Engineer: The target is an iron-sulfur cluster assembly accessory protein from Gammaproteobacteria.

Target sequence: MTVQTFIPDQSITLTPAAIKHMAAEVSKQDGASAVRISVKPSGCSGFMYDMELVSAPQTDDITIQAADNLTVYLAQDSLTILQGTELDYVKQGLNSILQFRNPNATSECGCGESFSVTK

Starting nanobody: QVQLQESGGGLVQPGSSLRLSCAASGFTFSHKYMNWVRQAPGKGPEWVSSISGIGYTTNYATSVKGRFSISRDNPSKTLYLQMNSLRPEDSAVYYCARYGFIPWTDGYRLAAYRGQGTQVTVSS

The two are predicted to dock like this:
């Protein structure tokens, strides 16, 4: 058996629009092969999503093969906060943006840059 | 605000070495994947090297593998590129660069930040 029953398919989900957009951005940057997602403390008394283009996972990252052409790494220490989040690429007025829909978030700053969680 | 400032370029002979530095401010440097990119006159940008936030993982363009070495010092928020065995085709303006999705309005968008660059000229 080449695949274990452990598949982190419920950690986060990405819509087809998000996959298409993120895969395109990765393909444009020579030396990048994936997107890494984590949460970091924020000055708004909460957390901020952090997404960067990377060439390899960090130690203990969770790997999500979101599509044949898109690999996503999740920081293991961020998994509890990120679990159940849907990442979408949506039109917001005149702009298109990546948006996190996180069921663990209890509030967001008016700027949309940070959020709080309730355990 | 994100600020990146490159230094250490110069005019050197083929076979020489140079060490480029990039001073970073306005973001949490130790968390960010960093890159060196170069641009020769009349050409598009060319990716040179990248390094992970903690410095463990590095990657290089085929044209510089074995000659160039990327490193970082997170306490001083400084990125380095050691360039050995320089060739005329390495002549370019060198930029340190950061790529990633950053907060924008109610979501995230890709941002590319780079400094003003430092000129490297390799000629005999």
């Amino acid at each position: 058996m080449t695949v274990q029953t452990f598949i982190p398919d419920q950690s986060i989900t990405l819509t087809p629009a998000a996959i298409k957009h993120m895969a395109a951005e990765v393909s444009k940057q020579d030396g990048a092969s994936a997107v890494r997602i984590s949460v970091k403390p924020s000055g708004c008394s909460g957390f901020m999503y952090d997404m960067e283009l990377v060439s390899a996972p960090q130690t203990d990252d969770i790997t999500i093969q979101a599509a044949d052409n898109l690999t996503v790494y999740l920081a293991q220490d961020s998994l509890t906060i990120l679990q159940g989040t849907e990442l979408d690429y949506v039109k917001q007025g005149l702009n298109s943006i990546l948006q996190f829909r996180n069921p663990n978030a209890t509030s967001e700053c008016g700027c949309g840059e940070s959020f709080s969680v309730t355990k | 605000q994100v600020q990146l400032q490159e230094s250490g370029g110069g005019l050197v002979q083929p076979g020489s070495s140079l060490r480029l530095s990039c001073a970073a401010s306005g973001f949490t440097f130790s968390h960010k994947y960093m890159n060196w990119v170069r641009q020769a006159p009349g050409k598009g940008p060319e990716w040179v090297s990248s390094i992970s936030g903690i410095g463990y993982t590095t990657n290089y363009a085929t044209s510089v593998k074995g000659r160039f070495s990327i490193s970082r010092d997170n306490p001083s928020k400084t990125l380095y590129l050691q360039m050995n065995s320089l060739r005329p085709e390495d002549s370019a303006v060198y930029y340190c660069a950061r790529y990633g999705f950053i907060p924008w309005t109610d979501g995230y968008r890709l941002a590319a930040y780079r400094g003003q660059g430092t000129q490297v000229t390799v000629s005999s």

Analyst: All structures here are computer models, and the effects on binding are predicted from them rather than measured.

Engineer: Numbering each chain sequentially, what does Tyr99Leu/Phe101Tyr/Tyr108Arg in the binder's CDR3 do?

Analyst: It is expected to hurt. Originally, Tyr99 rests against target Gln29, while Phe101 and Tyr108 cover a largely hydrophobic patch and form backbone hydrogen bonds with target Met51 and Leu98, respectively. The variant has no reliable pose. Arginine may suit that patch poorly, but its effect isn't isolated. The starting design stays.

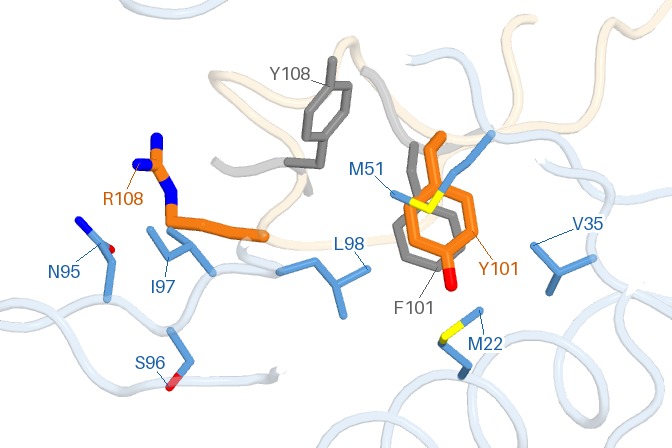
Phe101Tyr/Tyr108Arg near target Met51 and Leu98, with old side chains gray, new ones orange and target residues blue. In every panel, a dashed line is a polar contact in that particular model; some don't hold up in repeat predictions, and the text doesn't count them.

Engineer: How about Tyr99Leu/Thr105Ser?

Analyst: The pair is predicted to be tolerated, with no real change, and isn't kept. Thr105 only grazes target Ile97, and leucine might replace some of Tyr99's packing, though the new geometry is too uncertain to tell.

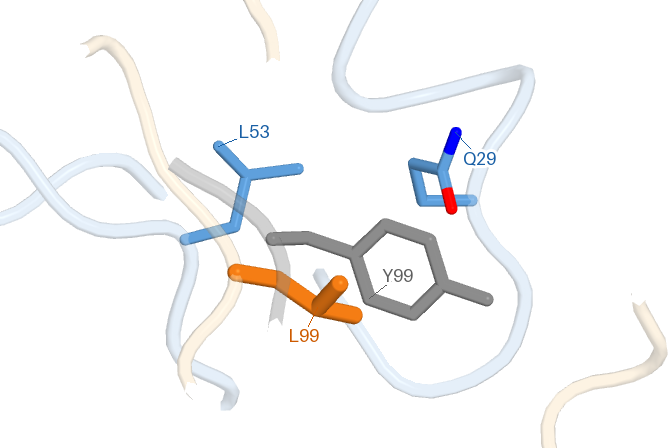
Tyr99Leu beside target Gln29 and Leu53.

Engineer: And His31Asp/Gly100Met/Thr105Gln, spanning CDR1 and CDR3?

Analyst: Predicted affinity rises, making this the best design so far. Position 31 trades contact with target Lys40 for a backbone hydrogen bond to target Gln58, while 100 and 105 remain peripheral. Elsewhere, binder Arg98 gains salt bridges to target Asp50 and Glu52, and Tyr99 pairs backbones with target Leu53, although Tyr33 loses its bond to target Ser55's backbone. The benefit may therefore be indirect.

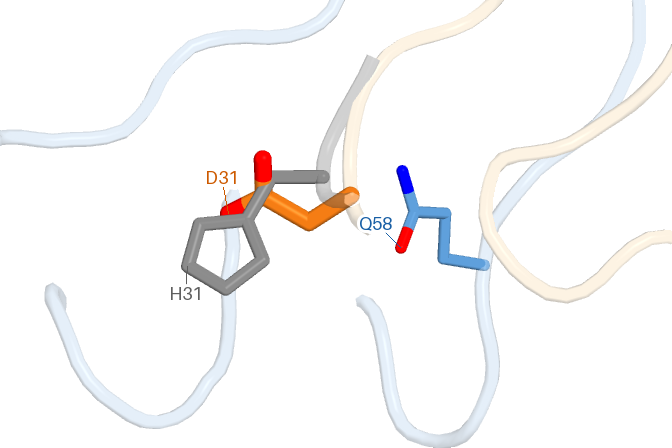
His31Asp near target Gln58, with the old binder overlaid on the new pose.

Engineer: From there, what comes of Lys32Leu/Tyr33Phe/Tyr108Trp?

Analyst: Predicted affinity falls sharply. Leucine cannot keep Lys32's salt bridge to target Asp50, phenylalanine lacks a hydroxyl for target Ser55, and tryptophan may crowd the site by target Tyr49 and Phe100. Without a dependable pose, these are only chemical inferences.

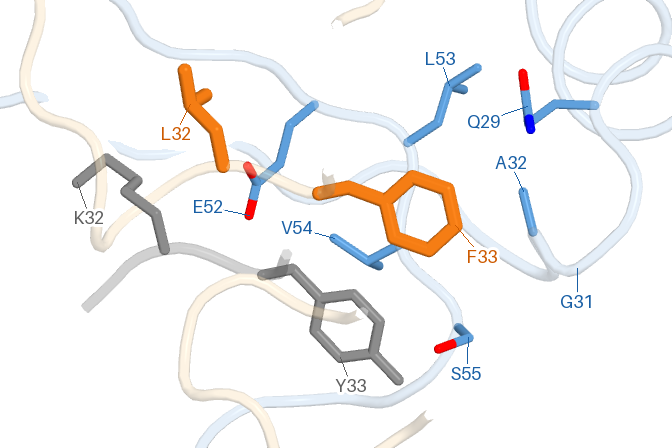
Lys32Leu/Tyr33Phe with target Glu52, Val54 and Ser55.

Engineer: What about Met100Gly/Phe101Tyr?

Analyst: This is expected to help, and both mutations carry forward. Position 100 only brushes target Met51 and Glu52 either way. Tyr101 keeps the backbone bond to target Met51 and the packing against Met51 and Leu98, while exchanging contact with target Leu53 for packing and a hydrogen bond with His21. The added hydroxyl plausibly contributes, though restoring glycine could also ease the loop's shape.

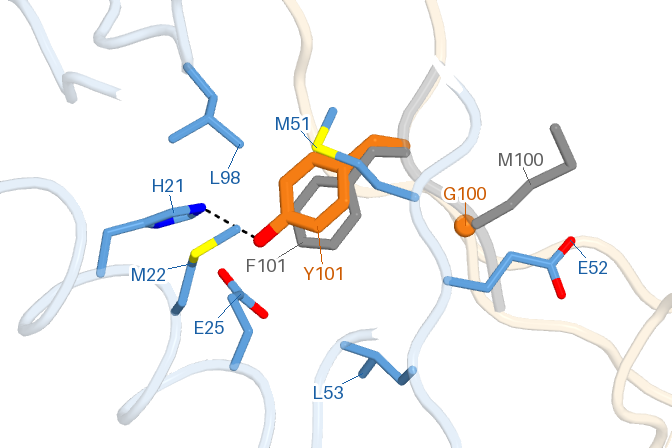
Met100Gly/Phe101Tyr among target His21, Met51, Glu52 and Leu98.

Engineer: How does Ser50Asp/Tyr101Phe fare?

Analyst: It is predicted to be very damaging. In CDR2, Ser50 hardly reaches target Gly31, whereas aspartate hydrogen-bonds to target Ser55. But Phe101 loses target His21, Tyr99 loses its backbone bond to target Leu53, and Tyr33 stops packing against target Ser55. Those losses apparently outweigh the gains, which include a backbone bond from framework Trp47 to target Asp30.

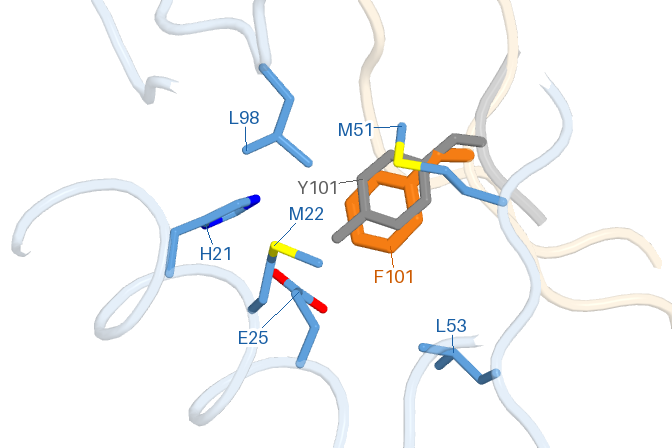
Tyr101Phe beside target His21, Glu25 and Met51.

Engineer: What happens with Tyr101His/Gln105Thr?

Analyst: There is a large fall in predicted affinity. Gln105 makes only glancing contacts, so one suspect is histidine, a smaller, more polar ring that may cover target Met51 and Leu98 less well. The variant's placement is too doubtful to confirm that.

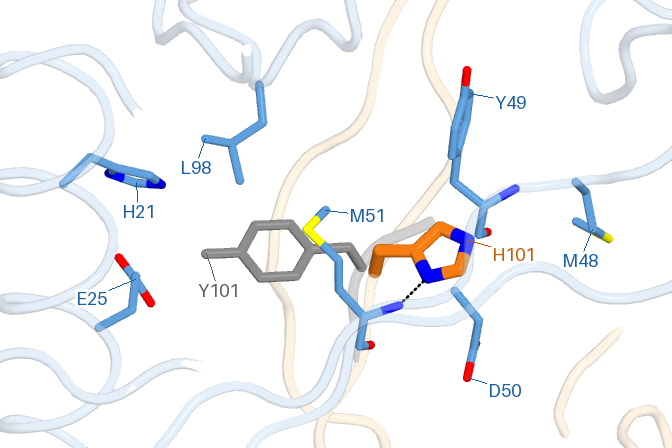
Tyr101His with target His21, Met51 and Leu98.

Engineer: And Lys32Phe/Tyr99Leu/Tyr101Phe?

Analyst: Together they are expected to hurt badly. They remove the charge that pairs with target Asp50 and the hydroxyls available to target Gln29 and His21. No trustworthy pose emerges, but purely hydrophobic side chains seem poor partners for those polar residues.

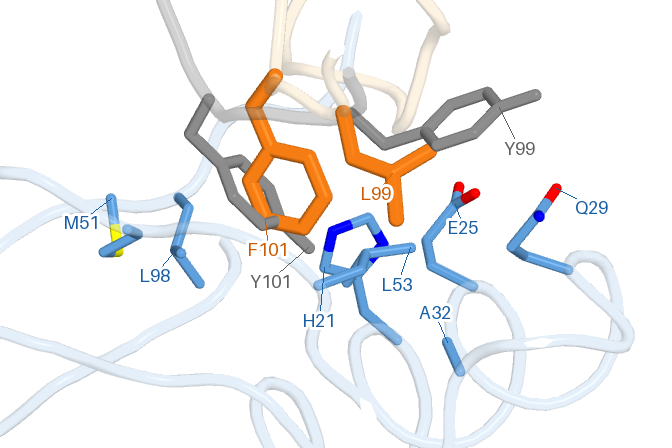
Tyr99Leu/Tyr101Phe overlaid on the earlier design's pose, near target His21, Gln29 and Leu53.

Engineer: Where does Lys32Thr/Tyr33Val/Tyr101Lys land?

Analyst: Predicted affinity falls far below that of the best design so far. The binding geometry is unresolved, but threonine cannot form the salt bridge to target Asp50, valine's side chain cannot hydrogen-bond to target Ser55, and lysine brings a charge where a ring lay against target Met51 and Leu98.

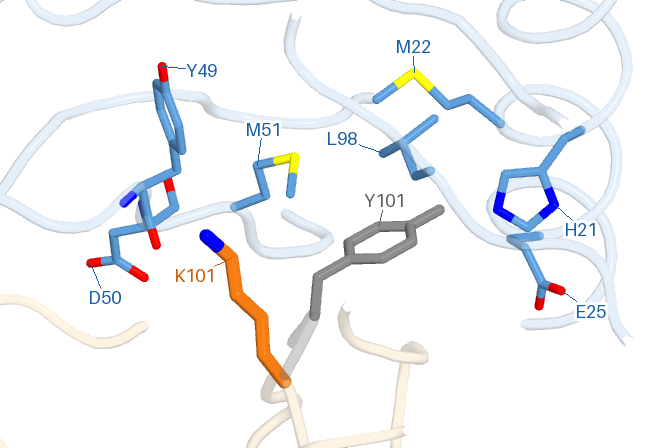
Tyr101Lys superimposed on the earlier design's pose, beside target His21, Met51 and Leu98.

Engineer: What does Lys32Tyr/Asn35His do within CDR1?

Analyst: It is predicted to be damaging. Tyr32 still leans on target Glu52 but gives up the salt bridge to target Asp50. Position 35 merely swaps a faint contact with target Gln29 for one with Leu53. Losing a positive charge beside two acidic residues is the likelier cause.

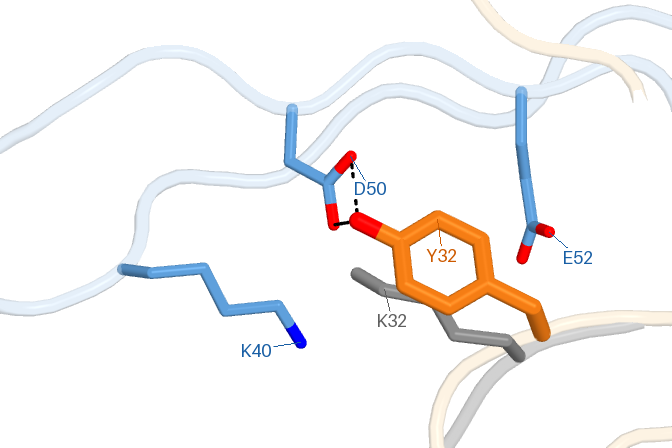
Lys32Tyr near target Lys40, Asp50 and Glu52.

Engineer: How about Tyr101Phe/Tyr108Ile?

Analyst: Predicted affinity falls steeply. Phenylalanine lacks the hydroxyl for target His21, and branched isoleucine probably cannot match Tyr108's broad contact with target Tyr49, Met51 and Phe100. Where the new side chains would settle is unclear.

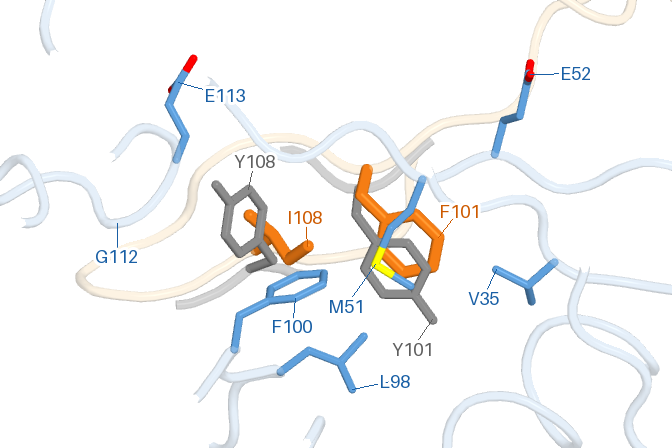
Tyr101Phe/Tyr108Ile with target Met51, Leu98 and Phe100.

Engineer: What is the outlook for Tyr33Arg/Tyr101Lys?

Analyst: This round is expected to hurt greatly. Flexible, charged chains replace the rings lying against target Val54 and Met51. The model can't place the variant with confidence, but nearby acidic residues on the target apparently don't make positive charge welcome everywhere.

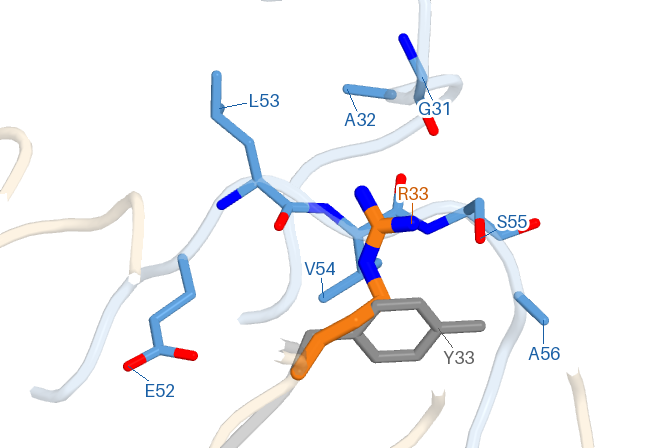
Tyr33Arg laid over the earlier design's pose, near target Glu52, Val54 and Ser55.

Engineer: And Tyr33Thr/Gly107Ala?

Analyst: The combination is predicted to be highly damaging. Beforehand, Tyr33 contacts target Val54 and Ser55, and Gly107 skims target Ile97, Leu98 and Gln99. Shrinking the first could cost packing, or adding a methyl to the second could strain CDR3. With no reliable pose, this round cannot separate the two.

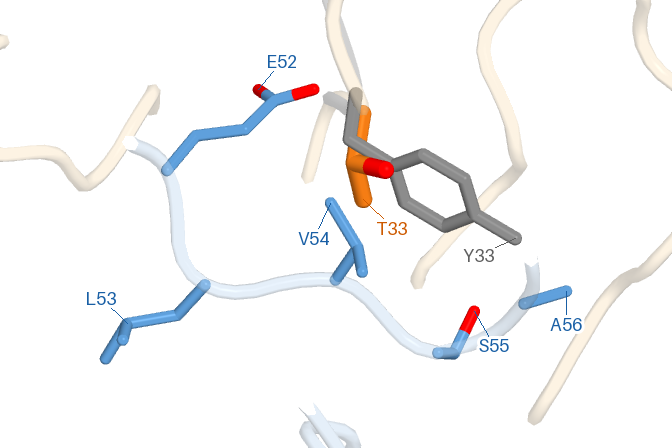
Tyr33Thr beside target Val54 and Ser55.

Engineer: What follows from Asn59Thr/Gly107Met/Leu110Arg?

Analyst: Predicted affinity falls a long way, which the contacts don't readily explain. Thr59 in CDR2 gains a hydrogen bond to target Ser55, and Met107 reaches target Val90, Ile97 and Gln99. Arg110 forms a salt bridge with target Glu25 and a hydrogen bond with Gln29. One possible cost is that binder positions 99 and 110 both stop covering target Leu53.

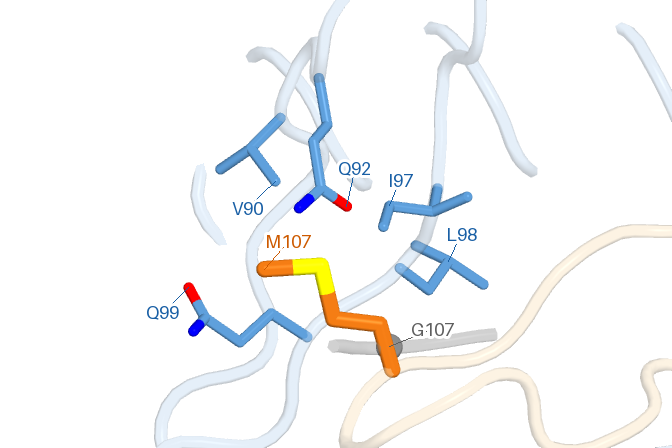
Gly107Met among target Val90, Ile97 and Gln99.

Engineer: How does Tyr33Asn/Tyr99Arg/Tyr101Ala compare?

Analyst: It is expected to hurt severely. Three rings disappear, which together cover target Val54, Leu53, Met51 and Leu98. Lost hydrophobic packing is a reasonable guess, though the resulting arrangement is uncertain.

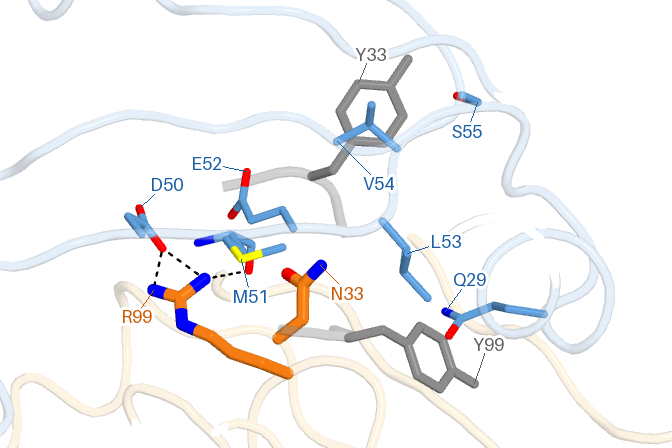
Tyr33Asn/Tyr99Arg near target Gln29, Leu53, Val54 and Ser55.

Engineer: What about Pro103Phe/Gly107Asp in CDR3?

Analyst: That is predicted to be strongly damaging. Phe103 keeps proline's contact with target Glu113 and adds Gly112, and Asp107 presses against target Ile97. However, binder Tyr108 loses its backbone bond to target Leu98. Proline and glycine often set a loop's shape, so replacing them may pull that pairing apart.

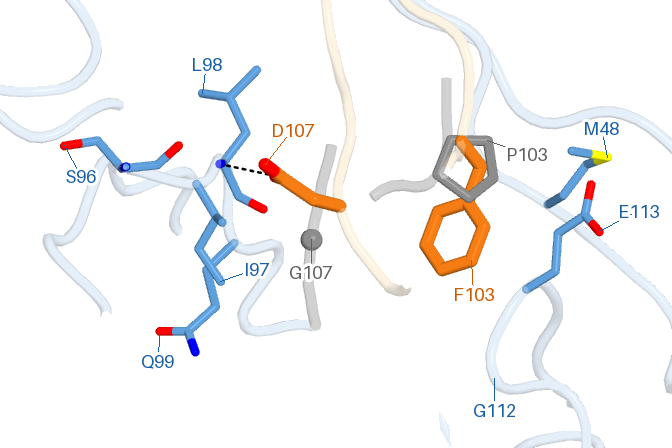
Pro103Phe/Gly107Asp with target Ile97, Leu98, Gly112 and Glu113.

Engineer: And Asp31Asn/Tyr33Thr?

Analyst: Predicted affinity rises sharply, and this becomes the best design so far. In the preceding design, Asp31 has a salt bridge to target Lys40 but sits near the like charge of target Asp50. Neutral Asn31 rests against target Gln58, plausibly relieving that repulsion. Thr33 keeps contact with target Val54 and the hydrogen bond to Ser55, adding another to that serine's backbone. Binder Ser50 and Gln105 also settle against target Gly31 and Gln92, respectively.

Neither mutation is isolated, but Tyr33Thr's presence here suggests that its earlier poor showing owes more to Gly107Ala, or that it needs Asn31 nearby.

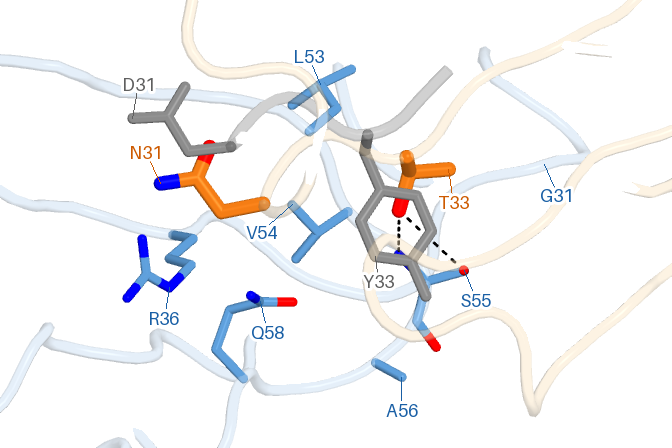
Asp31Asn/Tyr33Thr beside target Val54, Ser55 and Gln58.

Engineer: On that background, what does Tyr99Ser/Pro103His do?

Analyst: It is expected to hurt a great deal. Ser99 hydrogen-bonds to target Gln29 but loses tyrosine's packing and backbone bond with target Leu53. His103 retains contact with target Glu113 and bonds to target Gly112's backbone. Meanwhile, Thr33 loses both bonds to target Ser55, suggesting that the disturbance spreads beyond CDR3.

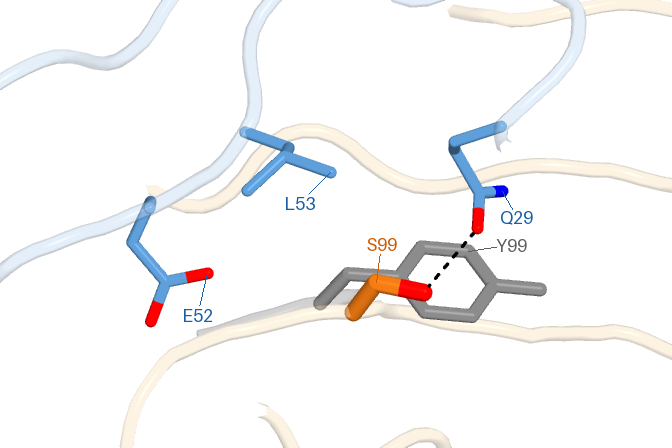
Tyr99Ser near target Gln29, Glu52 and Leu53.

Engineer: Which design ranks highest overall?

Analyst: The one carrying His31Asn/Tyr33Thr/Phe101Tyr/Thr105Gln relative to the start. Its predicted affinity is far higher, and its interface is modelled with confidence.

Its sequence is: QVQLQESGGGLVQPGSSLRLSCAASGFTFSNKTMNWVRQAPGKGPEWVSSISGIGYTTNYATSVKGRFSISRDNPSKTLYLQMNSLRPEDSAVYYCARYGYIPWQDGYRLAAYRGQGTQVTVSS

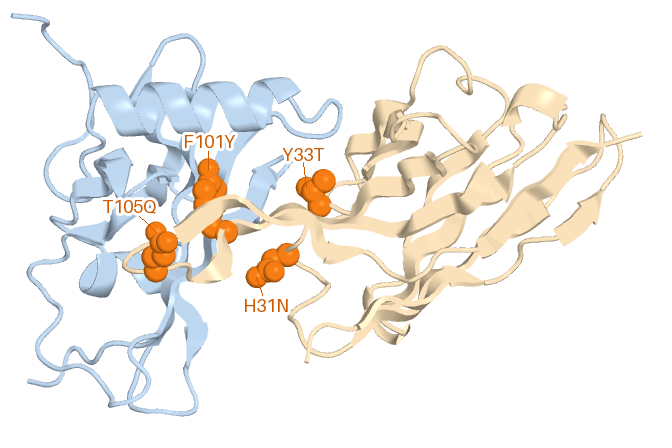
The whole final complex, with the target pale blue, the binder pale orange and side chains that differ from the start as orange spheres.

Engineer: So what does this target want from a binder?

Analyst: The predictions favor a CDR3 with tyrosines at 99, 101 and 108, their backbones paired with target Leu53, Met51 and Leu98, respectively, and their rings covering the surrounding surface. Tyr101 also offers a hydrogen bond to target His21, and Leu110 helps cover target Leu53.

Around that core, they favor positive charges at binder 32 and 98, facing target Asp50 and Glu52. A neutral amide at 31 works well alongside threonine at 33, whose small hydroxyl-bearing side chain suits target Val54 and Ser55.

They disfavor removing Lys32's charge, putting small or charged residues in place of those CDR3 rings, and replacing Pro103 or Gly107. Since the mutations come in groups, each preference is an inference. Across them, extra contacts tend not to pay when the backbone pairing or the cover over target Leu53 is lost.